A phenylalanine sits amid a helical patch on the serine-protein kinase RsbW from an unclassified Syntrophorhabdus, with greasy neighbors close by and charged ones around them. That patch is the site for a 114-residue nanobody, which we follow as a script tries changes on the running best. All the structures and binding outcomes here are a model's predictions, and nothing has been measured in an assay.

The target, possibly one domain of the protein: MAENIHTLLSMELPAVLESLPAFSARITGCAKEAGFGERKLGAMELAVEEAIVNIVKYSSSSPDSVITATCGTDGSGAFYITIIDSGPPFDPLERDTPDTRAGIDDRPVGGLGIFFIKEMTDGVTYNREAGKNILTIKMKKQ

The starting nanobody: QVQLVESGGGLVQAGGSLRLSCAASGSISSNYFSGWYRQAPGKQRELVAAIGKSGRTGYADSVKGRFTLSRDNAKNTVYLQMNSLKPEDTAVYYCNVFQGDLYWGQGTQVTVSS

Predicted starting complex, target first:
């Protein structure tokens, strides 16, 4: 049975850095109304920023690229942020360590931002469905 | 609560070095996660380096090989050693600490002249 995640916000904007302030403001505003304190909101803001920056950095030059973000709560009051893009398959969680020894341009996974997200949140998962990358970030209220 | 004080910024010529410090005080445990961001005027802030609770470090591609992050748990201080500085490294550098909640320093200016 699917868990009762009550969706509070769904939005879609171009996959460009100029979209970041709107994503951040709307998501943190949603979390604030759900009762999260300022320092938790700050952590969410940074996690969202790193996730979106990664998508923009690794997306194609397609002018039609979009990012979809949703957020909501479950029965325990935990907050979920889902960030979706239609770029090539890219699982940022395949590597746990941010300091790869690839040495050249061709680092295979994630990088510094994903390391940051994992350290700043209570959970992050990746799924690839129907041609979309789906990153889900969880923040417990306490 | 946690208070953070950054120091070590300043003006330096290209090719030079600076060492930034981020001293944490207050209700802080050992082995905290800490990160450094930088922001130049008119640009999106950039995560530059981070050190995890285990001591693992990570670096942005733009600074890898030039910047080194370390933590002194006895002093609750994180150091960012910046070598081979370039004019594009010019920015305000901010440290943060995360241990259930996020705390920021006030920032320190680094200016690299050509």
């Amino acid at each position: 049975m699917a868990e009762n995640i009550h969706t509070l916000l769904s939005m879609e904007l171009p996959a460009v850095l100029e979209s970041l302030p709107a994503f951040s403001a709307r998501i943190t505003g949603c979390a604030k109304e759900a009762g999260f304190g300022e320092r938790k909101l700050g952590a969410m803001e940074l996690a969202v920023e790193e996730a979106i920056v990664n998508i923009v950095k690794y997306s194609s030059s397609s002018p039609d690229s979009v990012i979809t973000a949703t957020c909501g709560t479950d029965g325990s009051g935990a907050f979920y942020i889902t960030i979706i893009d239609s770029g090539p398959p890219f699982d940022p969680l395949e590597r746990d360590t941010p300091d790869t020894r690839a040495g050249i341009d061709d680092r295979p996974v994630g990088g510094l931002g994903i390391f940051f997200i994992k350290e700043m949140t209570d959970g992050v998962t990746y799924n690839r469905e129907a041609g979309k990358n789906i990153l889900t970030i969880k923040m417990k209220k306490q | 609560q946690v208070q953070l004080v950054e120091s070590g910024g300043g003006l330096v010529q290209a090719g030079g070095s600076l060492r930034l410090s981020c001293a944490a005080s207050g209700s802080i445990s050992s082995n905290y996660f800490s990160g450094w961001y930088r922001q130049a005027p008119g640009k999106q802030r950039e995560l530059v380096a981070a050190i995890g609770k285990s001591g693992r470090t990570g670096y942005a591609d733009s600074v890898k090989g030039r910047f080194t992050l370390s933590r002194d748990n006895a002093k609750n201080t994180v150091y960012l050693q910046m070598n081979s500085l370039k004019p594009e490294d010019t920015a305000v550098y901010y440290c943060n600490v995360f241990q259930g909640d996020l705390y920021w320093g006030q920032g320190t200016q680094v200016t690299v002249s050509s």

Residues are numbered sequentially along each chain, not by an antibody scheme. The central phenylalanine is the target's Phe116, and every change is made in the nanobody.

## Across CDR1 and CDR3

Phe33 in CDR1 rests on the target's Phe115, Phe116, Glu119 and Met120. In CDR3, Gly100 makes a backbone hydrogen bond to target Lys40, and Leu102 lies against target Gly42, Ala43 and Leu46. Is F33Y/G100P/L102Q a predicted gain, loss or wash?

A loss, and the model cannot place the mutant with confidence. Added polarity at two greasy contacts could be responsible, as could proline's constraint on the loop.

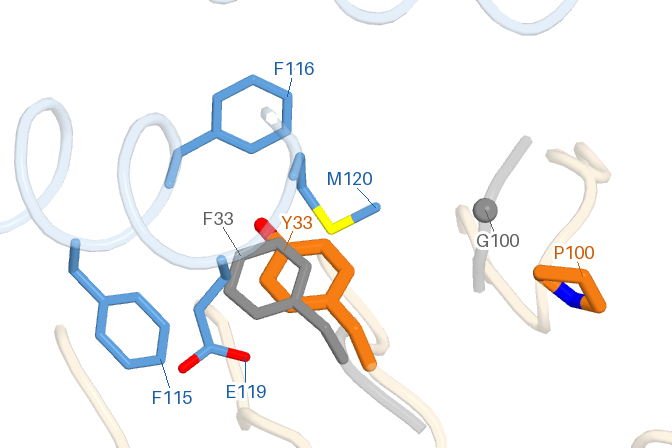
F33Y and G100P near target Phe115, Phe116, Glu119 and Met120, with old side chains gray, new ones orange and target residues blue. Only one of the repeated predictions is pictured each time, with dashes for its possible hydrogen bonds; the discussion ignores those that don't recur across predictions.

## A longer acid

Asp101 in CDR3 leans on the target's Arg39. True or false: D101E strengthens predicted binding?

False; it is essentially unchanged. Glutamate leans on the same arginine, so the extra carbon seems to add little. The starting design stays.

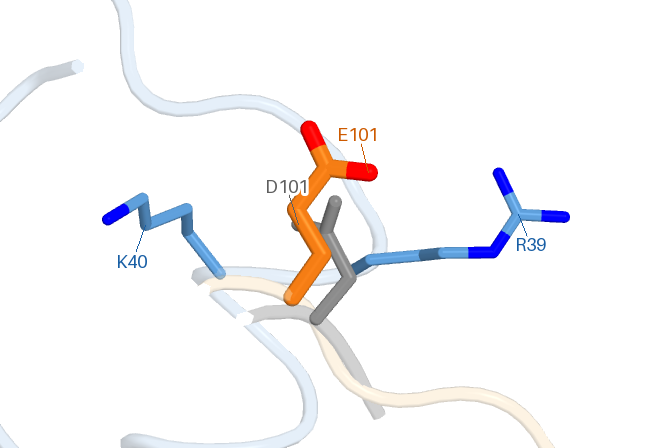
D101E beside target Arg39 and Lys40.

## Arginine and isoleucine

Lys53 in CDR2 grazes the target's Glu119, while Phe98 in CDR3 sits against target Ala43, Glu119 and Met120. How should K53R/F98I rank against the running best?

Far below it, with no reliable predicted pose. Losing the well-seated ring looks more consequential than swapping one positive side chain for another, though this mutant cannot separate them.

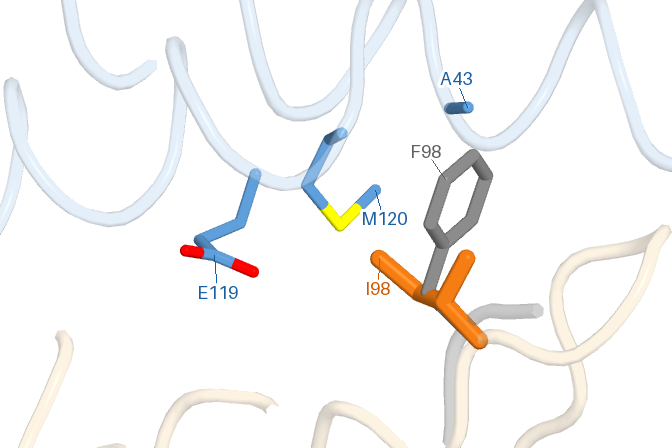
F98I, laid onto the earlier design's pose, with target Ala43, Glu119 and Met120.

## Alanine at 98

F98A alone trims that same ring, which touches target Ala43, Glu119 and Met120, to a methyl group. Does it push predicted affinity up or down?

Far down, and the model finds no convincing complex. This isolates Phe98: its ring probably fills space between the target's helices that alanine leaves empty.

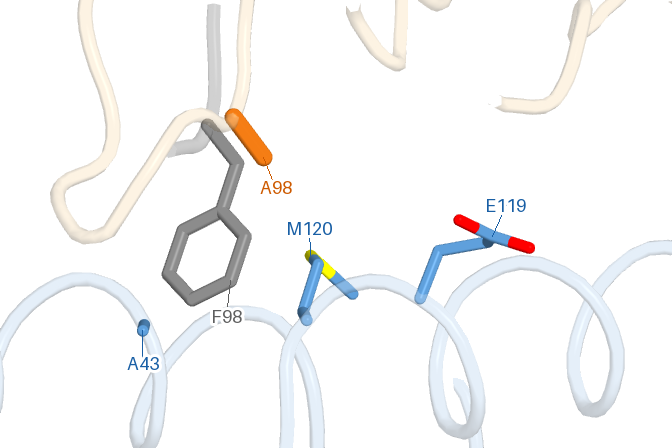
F98A with target Ala43, Glu119 and Met120.

## Two tyrosines

Tyr59 in CDR2 just brushes the target's Leu112, and Tyr103 in CDR3 rests on target Arg39. Quick check on Y59K/Y103R: predicted gain, loss or wash?

A loss, with the pose uncertain. An arginine facing Arg39 might be repelled, but the lysine could contribute too.

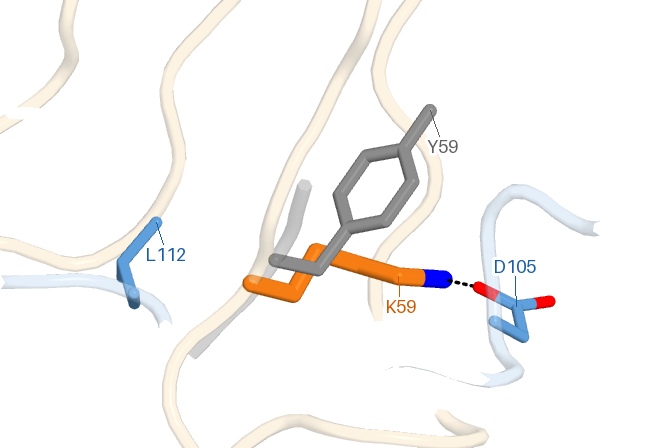
Y59K near target Asp105 and Leu112.

## Leucine in CDR1

Phe33 spans the target's Phe115, Phe116, Glu119 and Met120. True or false: F33L improves modelled binding?

True, and this becomes the running best. Leucine keeps the first three contacts. The nanobody's Gln1, Asp61 and Asn96 now reach target Arg39, Val109 and Phe116, respectively, while a few contacts lapse, including the hydrogen bond to target Lys40. A smaller hydrophobic side chain may let the surfaces settle together more comfortably.

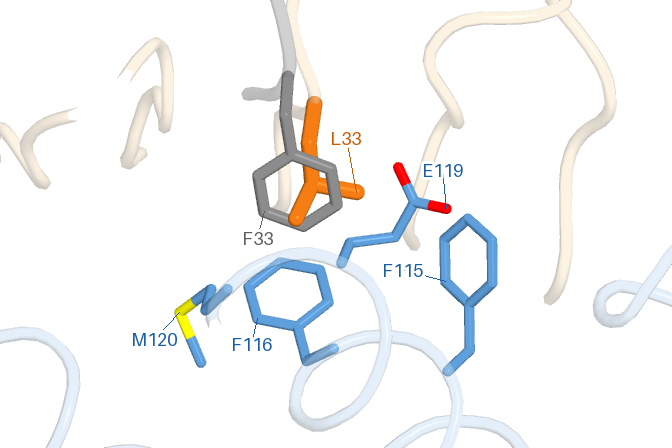
F33L with target Phe115, Phe116, Glu119 and Met120.

## Three positive charges

Gly52 in CDR2 scarcely meets the target's Phe115, Phe98 now rests on target Glu119 and Met120, and Tyr103 on target Arg39. Where does the model rank G52K/F98R/Y103R?

Far below the running best, without a dependable pose. Losing Phe98 could be enough, given the alanine result, so we learn little about the other two changes.

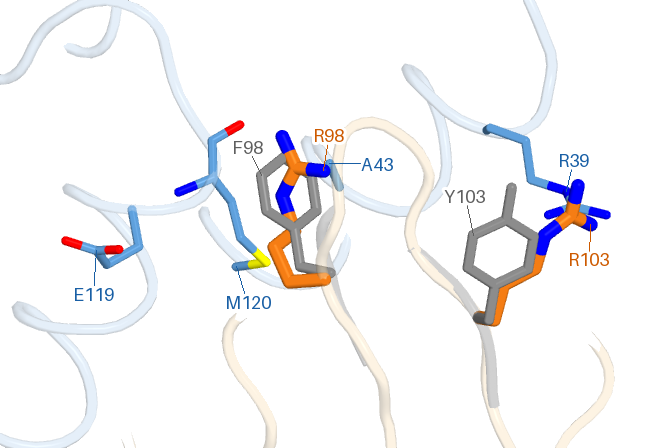
F98R and Y103R, laid onto the earlier design's pose, with target Arg39, Ala43, Glu119 and Met120.

## Glutamate on a new background

With Leu33 in place, Asp101 still leans on the target's Arg39. Would you expect D101E to move affinity up or down?

Neither, the prediction suggests, so Asp101 stays. Glutamate forms a salt bridge with Arg39, while the nanobody's Tyr37 slips off target Phe116. Exposed salt bridges often earn little, since water already serves both charges well.

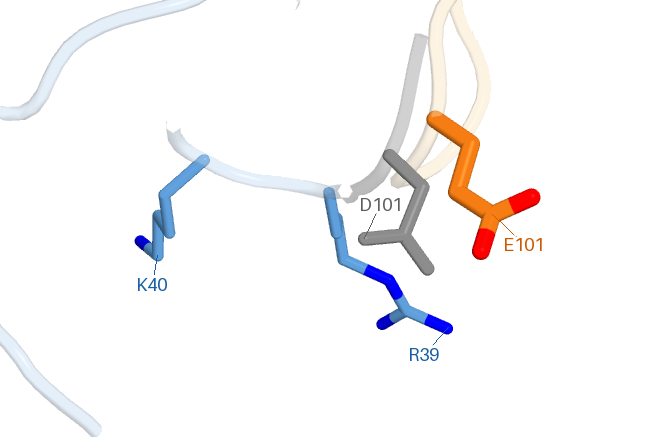
D101E near target Arg39 and Lys40.

## Methionine, leucine and histidine

Leu33 contacts the target's Phe115, Phe116 and Glu119, neighboring Ser34 skims target Phe116, and Phe98 meets target Glu119 and Met120. Is L33M/S34L/F98H a computed gain, loss or wash?

A large loss, with no trustworthy pose. Histidine is smaller and more polar than phenylalanine and may be a poor partner for methionine, though the CDR1 changes could share the blame.

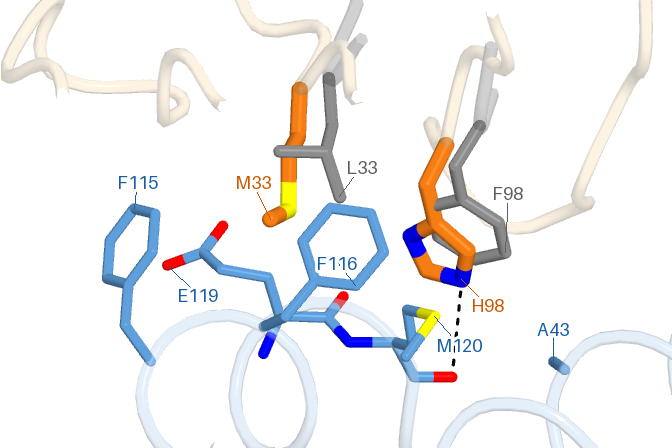
L33M and F98H with target Ala43, Phe115, Phe116, Glu119 and Met120.

## Along CDR2

Ala50 faces the target's Leu112, Phe115 and Phe116, Lys53 grazes target Glu119, and Arg56 now has no lasting contact. True or false: A50R/K53R/R56V strengthens predicted binding?

False; it gets much weaker, and the mutant cannot be placed confidently. The likeliest cause is a charge pushed into the hydrophobic cluster opposite position 50, although no change is tested alone here.

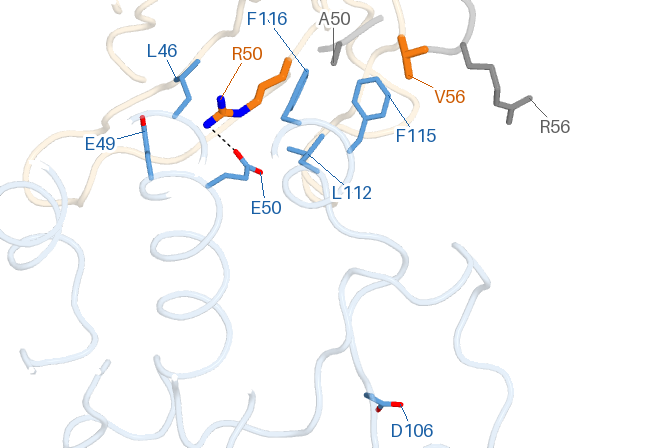
A50R and R56V, with target residues including Leu112, Phe115 and Phe116.

## Lysine at 56

Arg56 holds on to nothing steadily in the target. How should R56K, which keeps the charge, rank in predicted binding?

Above the running best, which it replaces. Lysine finds no steady partner either, and the nanobody's Tyr37 loses touch with target Phe116. The contacts do not explain this gain.

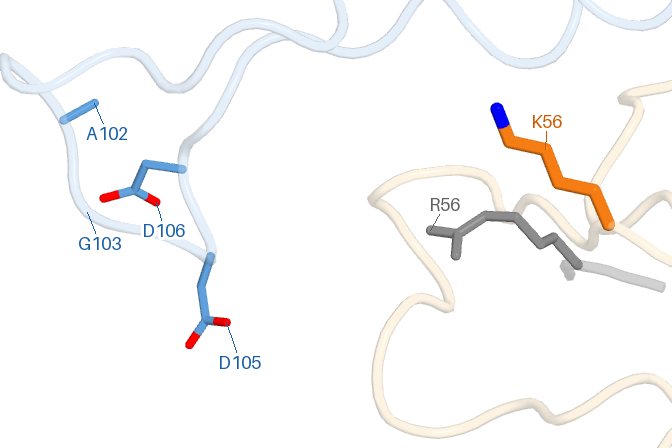
R56K near target Ala102, Gly103, Asp105 and Asp106.

## Across CDR2 and CDR3

Ala50 now touches the target's Phe115 and Phe116, Gly58 brushes target Leu112, and Asp101 leans on target Arg39. Does A50F/G58N/D101E send modelled affinity up or down?

Up, and all three changes carry forward. Phe50 covers target Leu112 as well as both phenylalanines, Asn58 only brushes Leu112, and Glu101 makes a salt bridge to Arg39. The nanobody's Tyr37 also returns to target Phe116, and its Lys53 hydrogen-bonds to the backbone of target Glu119.

Since D101E alone was neutral twice, the new ring in a greasy cluster is a plausible source of the gain, but no mutant isolates it.

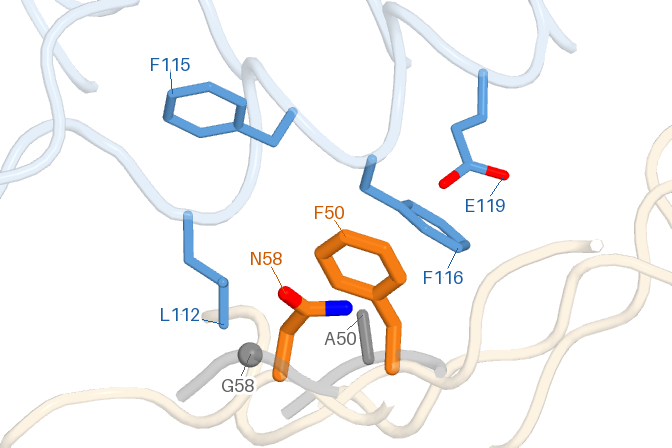
A50F and G58N with target Leu112, Phe115, Phe116 and Glu119.

## Glycine at 101

Glu101 lies against the target's Arg39 and pairs with its charge. E101G removes the side chain: predicted gain, loss or wash?

A wash, so Glu101 stays. Glycine hardly reaches Arg39, which suggests the salt bridge contributes little.

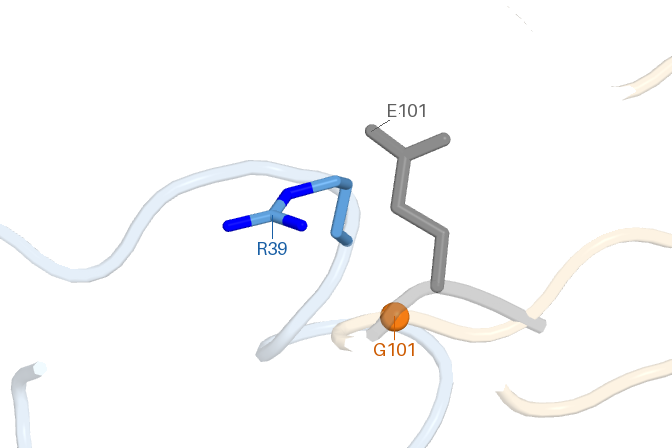
E101G beside target Arg39.

## Two serines

Neither Ser29 in CDR1 nor Ser54 in CDR2 keeps a steady contact with the target. True or false: S29T/S54E improves predicted binding?

True, and both join the running best. Neither new residue engages the target steadily. The nanobody's Leu102 picks up target Gly42, while its Lys53 loses the hydrogen bond to target Glu119. These small shifts leave the gain unexplained.

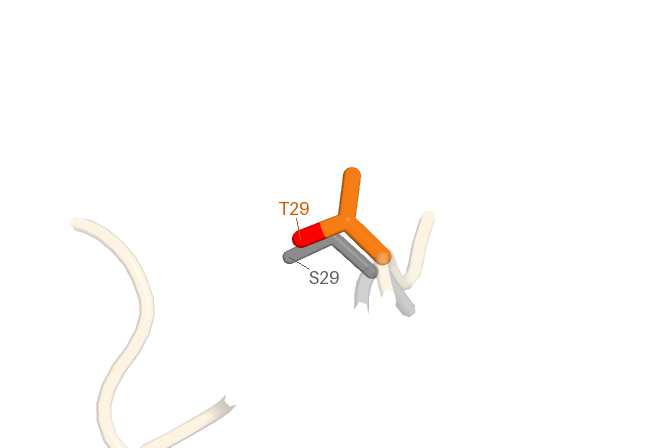
S29T, with no target residue close enough to be drawn.

## Arginine and tryptophan

Gly52 only just reaches the target's Glu119, and Asn96 in CDR3 rests on target Phe116. How does G52R/N96W rank in the prediction?

Far below the running best. Arg52 reaches target Phe115 and Trp96 sits on Phe116, but the nanobody's Leu33 loses target Phe116 and Met120, and its Tyr37 stops packing on target Glu50. The added bulk, from either change or both, probably crowds out contacts that already fit.

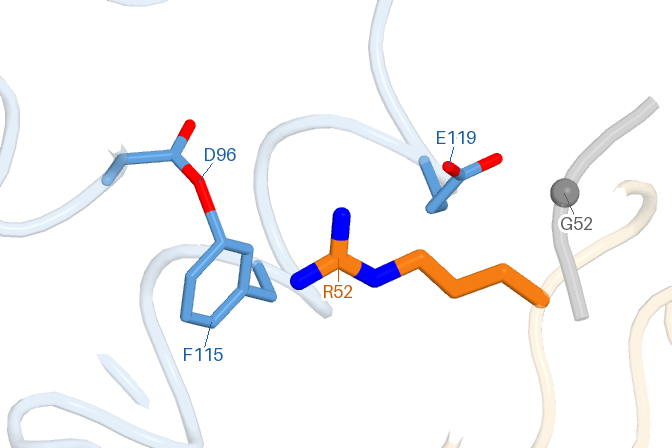
G52R with target Asp96, Phe115 and Glu119.

## Histidine at 102

Leu102 nestles against the target's Gly42, Ala43 and Leu46. What is your guess for L102H: predicted affinity up or down?

Far down, and the model no longer settles on a pose. This nonpolar stretch of helix probably offers little to a polar ring. That also fits the earlier loss with glutamine here, though it came with other changes.

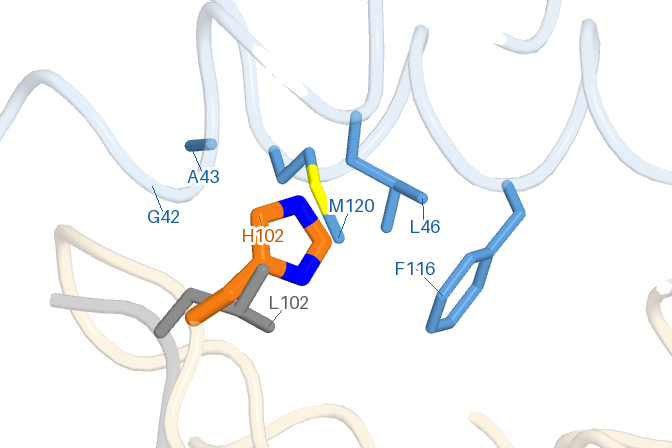
L102H, laid onto the earlier design's pose, with target Gly42, Ala43, Leu46, Phe116 and Met120.

## What this target wants

The best design overall carries S29T/F33L/A50F/S54E/R56K/G58N/D101E. It is predicted to bind far better than the start, with a confidently modelled interface.

Its sequence: QVQLVESGGGLVQAGGSLRLSCAASGSITSNYLSGWYRQAPGKQRELVAFIGKEGKTNYADSVKGRFTLSRDNAKNTVYLQMNSLKPEDTAVYYCNVFQGELYWGQGTQVTVSS

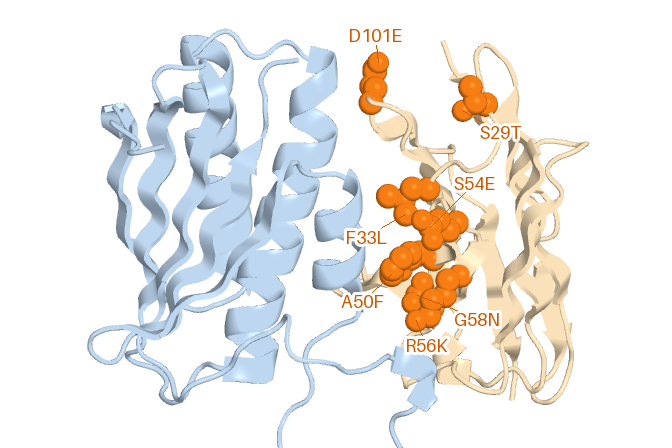
The final complex, with the target pale blue, the nanobody pale orange and side chains that differ from the start as orange spheres.

The predictions favor well-fitted hydrophobic side chains over the target's two main helices. The clearest cases are the nanobody's Phe98, against target Ala43 and Met120, and its Leu102, against target Gly42, Ala43 and Leu46. A single change at either brings a large predicted loss. Around target Phe116, leucine is preferred to phenylalanine at nanobody position 33, and phenylalanine at 50 fits the contacts well, though it was only tested with other changes.

The framework supplies contacts that no mutant tested directly. Its Tyr37, Leu47 and Trp104 together cover target Leu46, Leu112 and Phe116. Tyr37 also hydrogen-bonds to target Glu50, and Gln44 and Arg45 engage target Glu49.

At the nanobody's edges, position 101 accepts aspartate, glutamate or glycine about equally, and the changes kept at 29, 54 and 56 offer no clear chemical rule. The predictions argue against shrinking Phe98, putting polar or charged groups on the greasy contacts, and adding bulk at 52 and 96 together.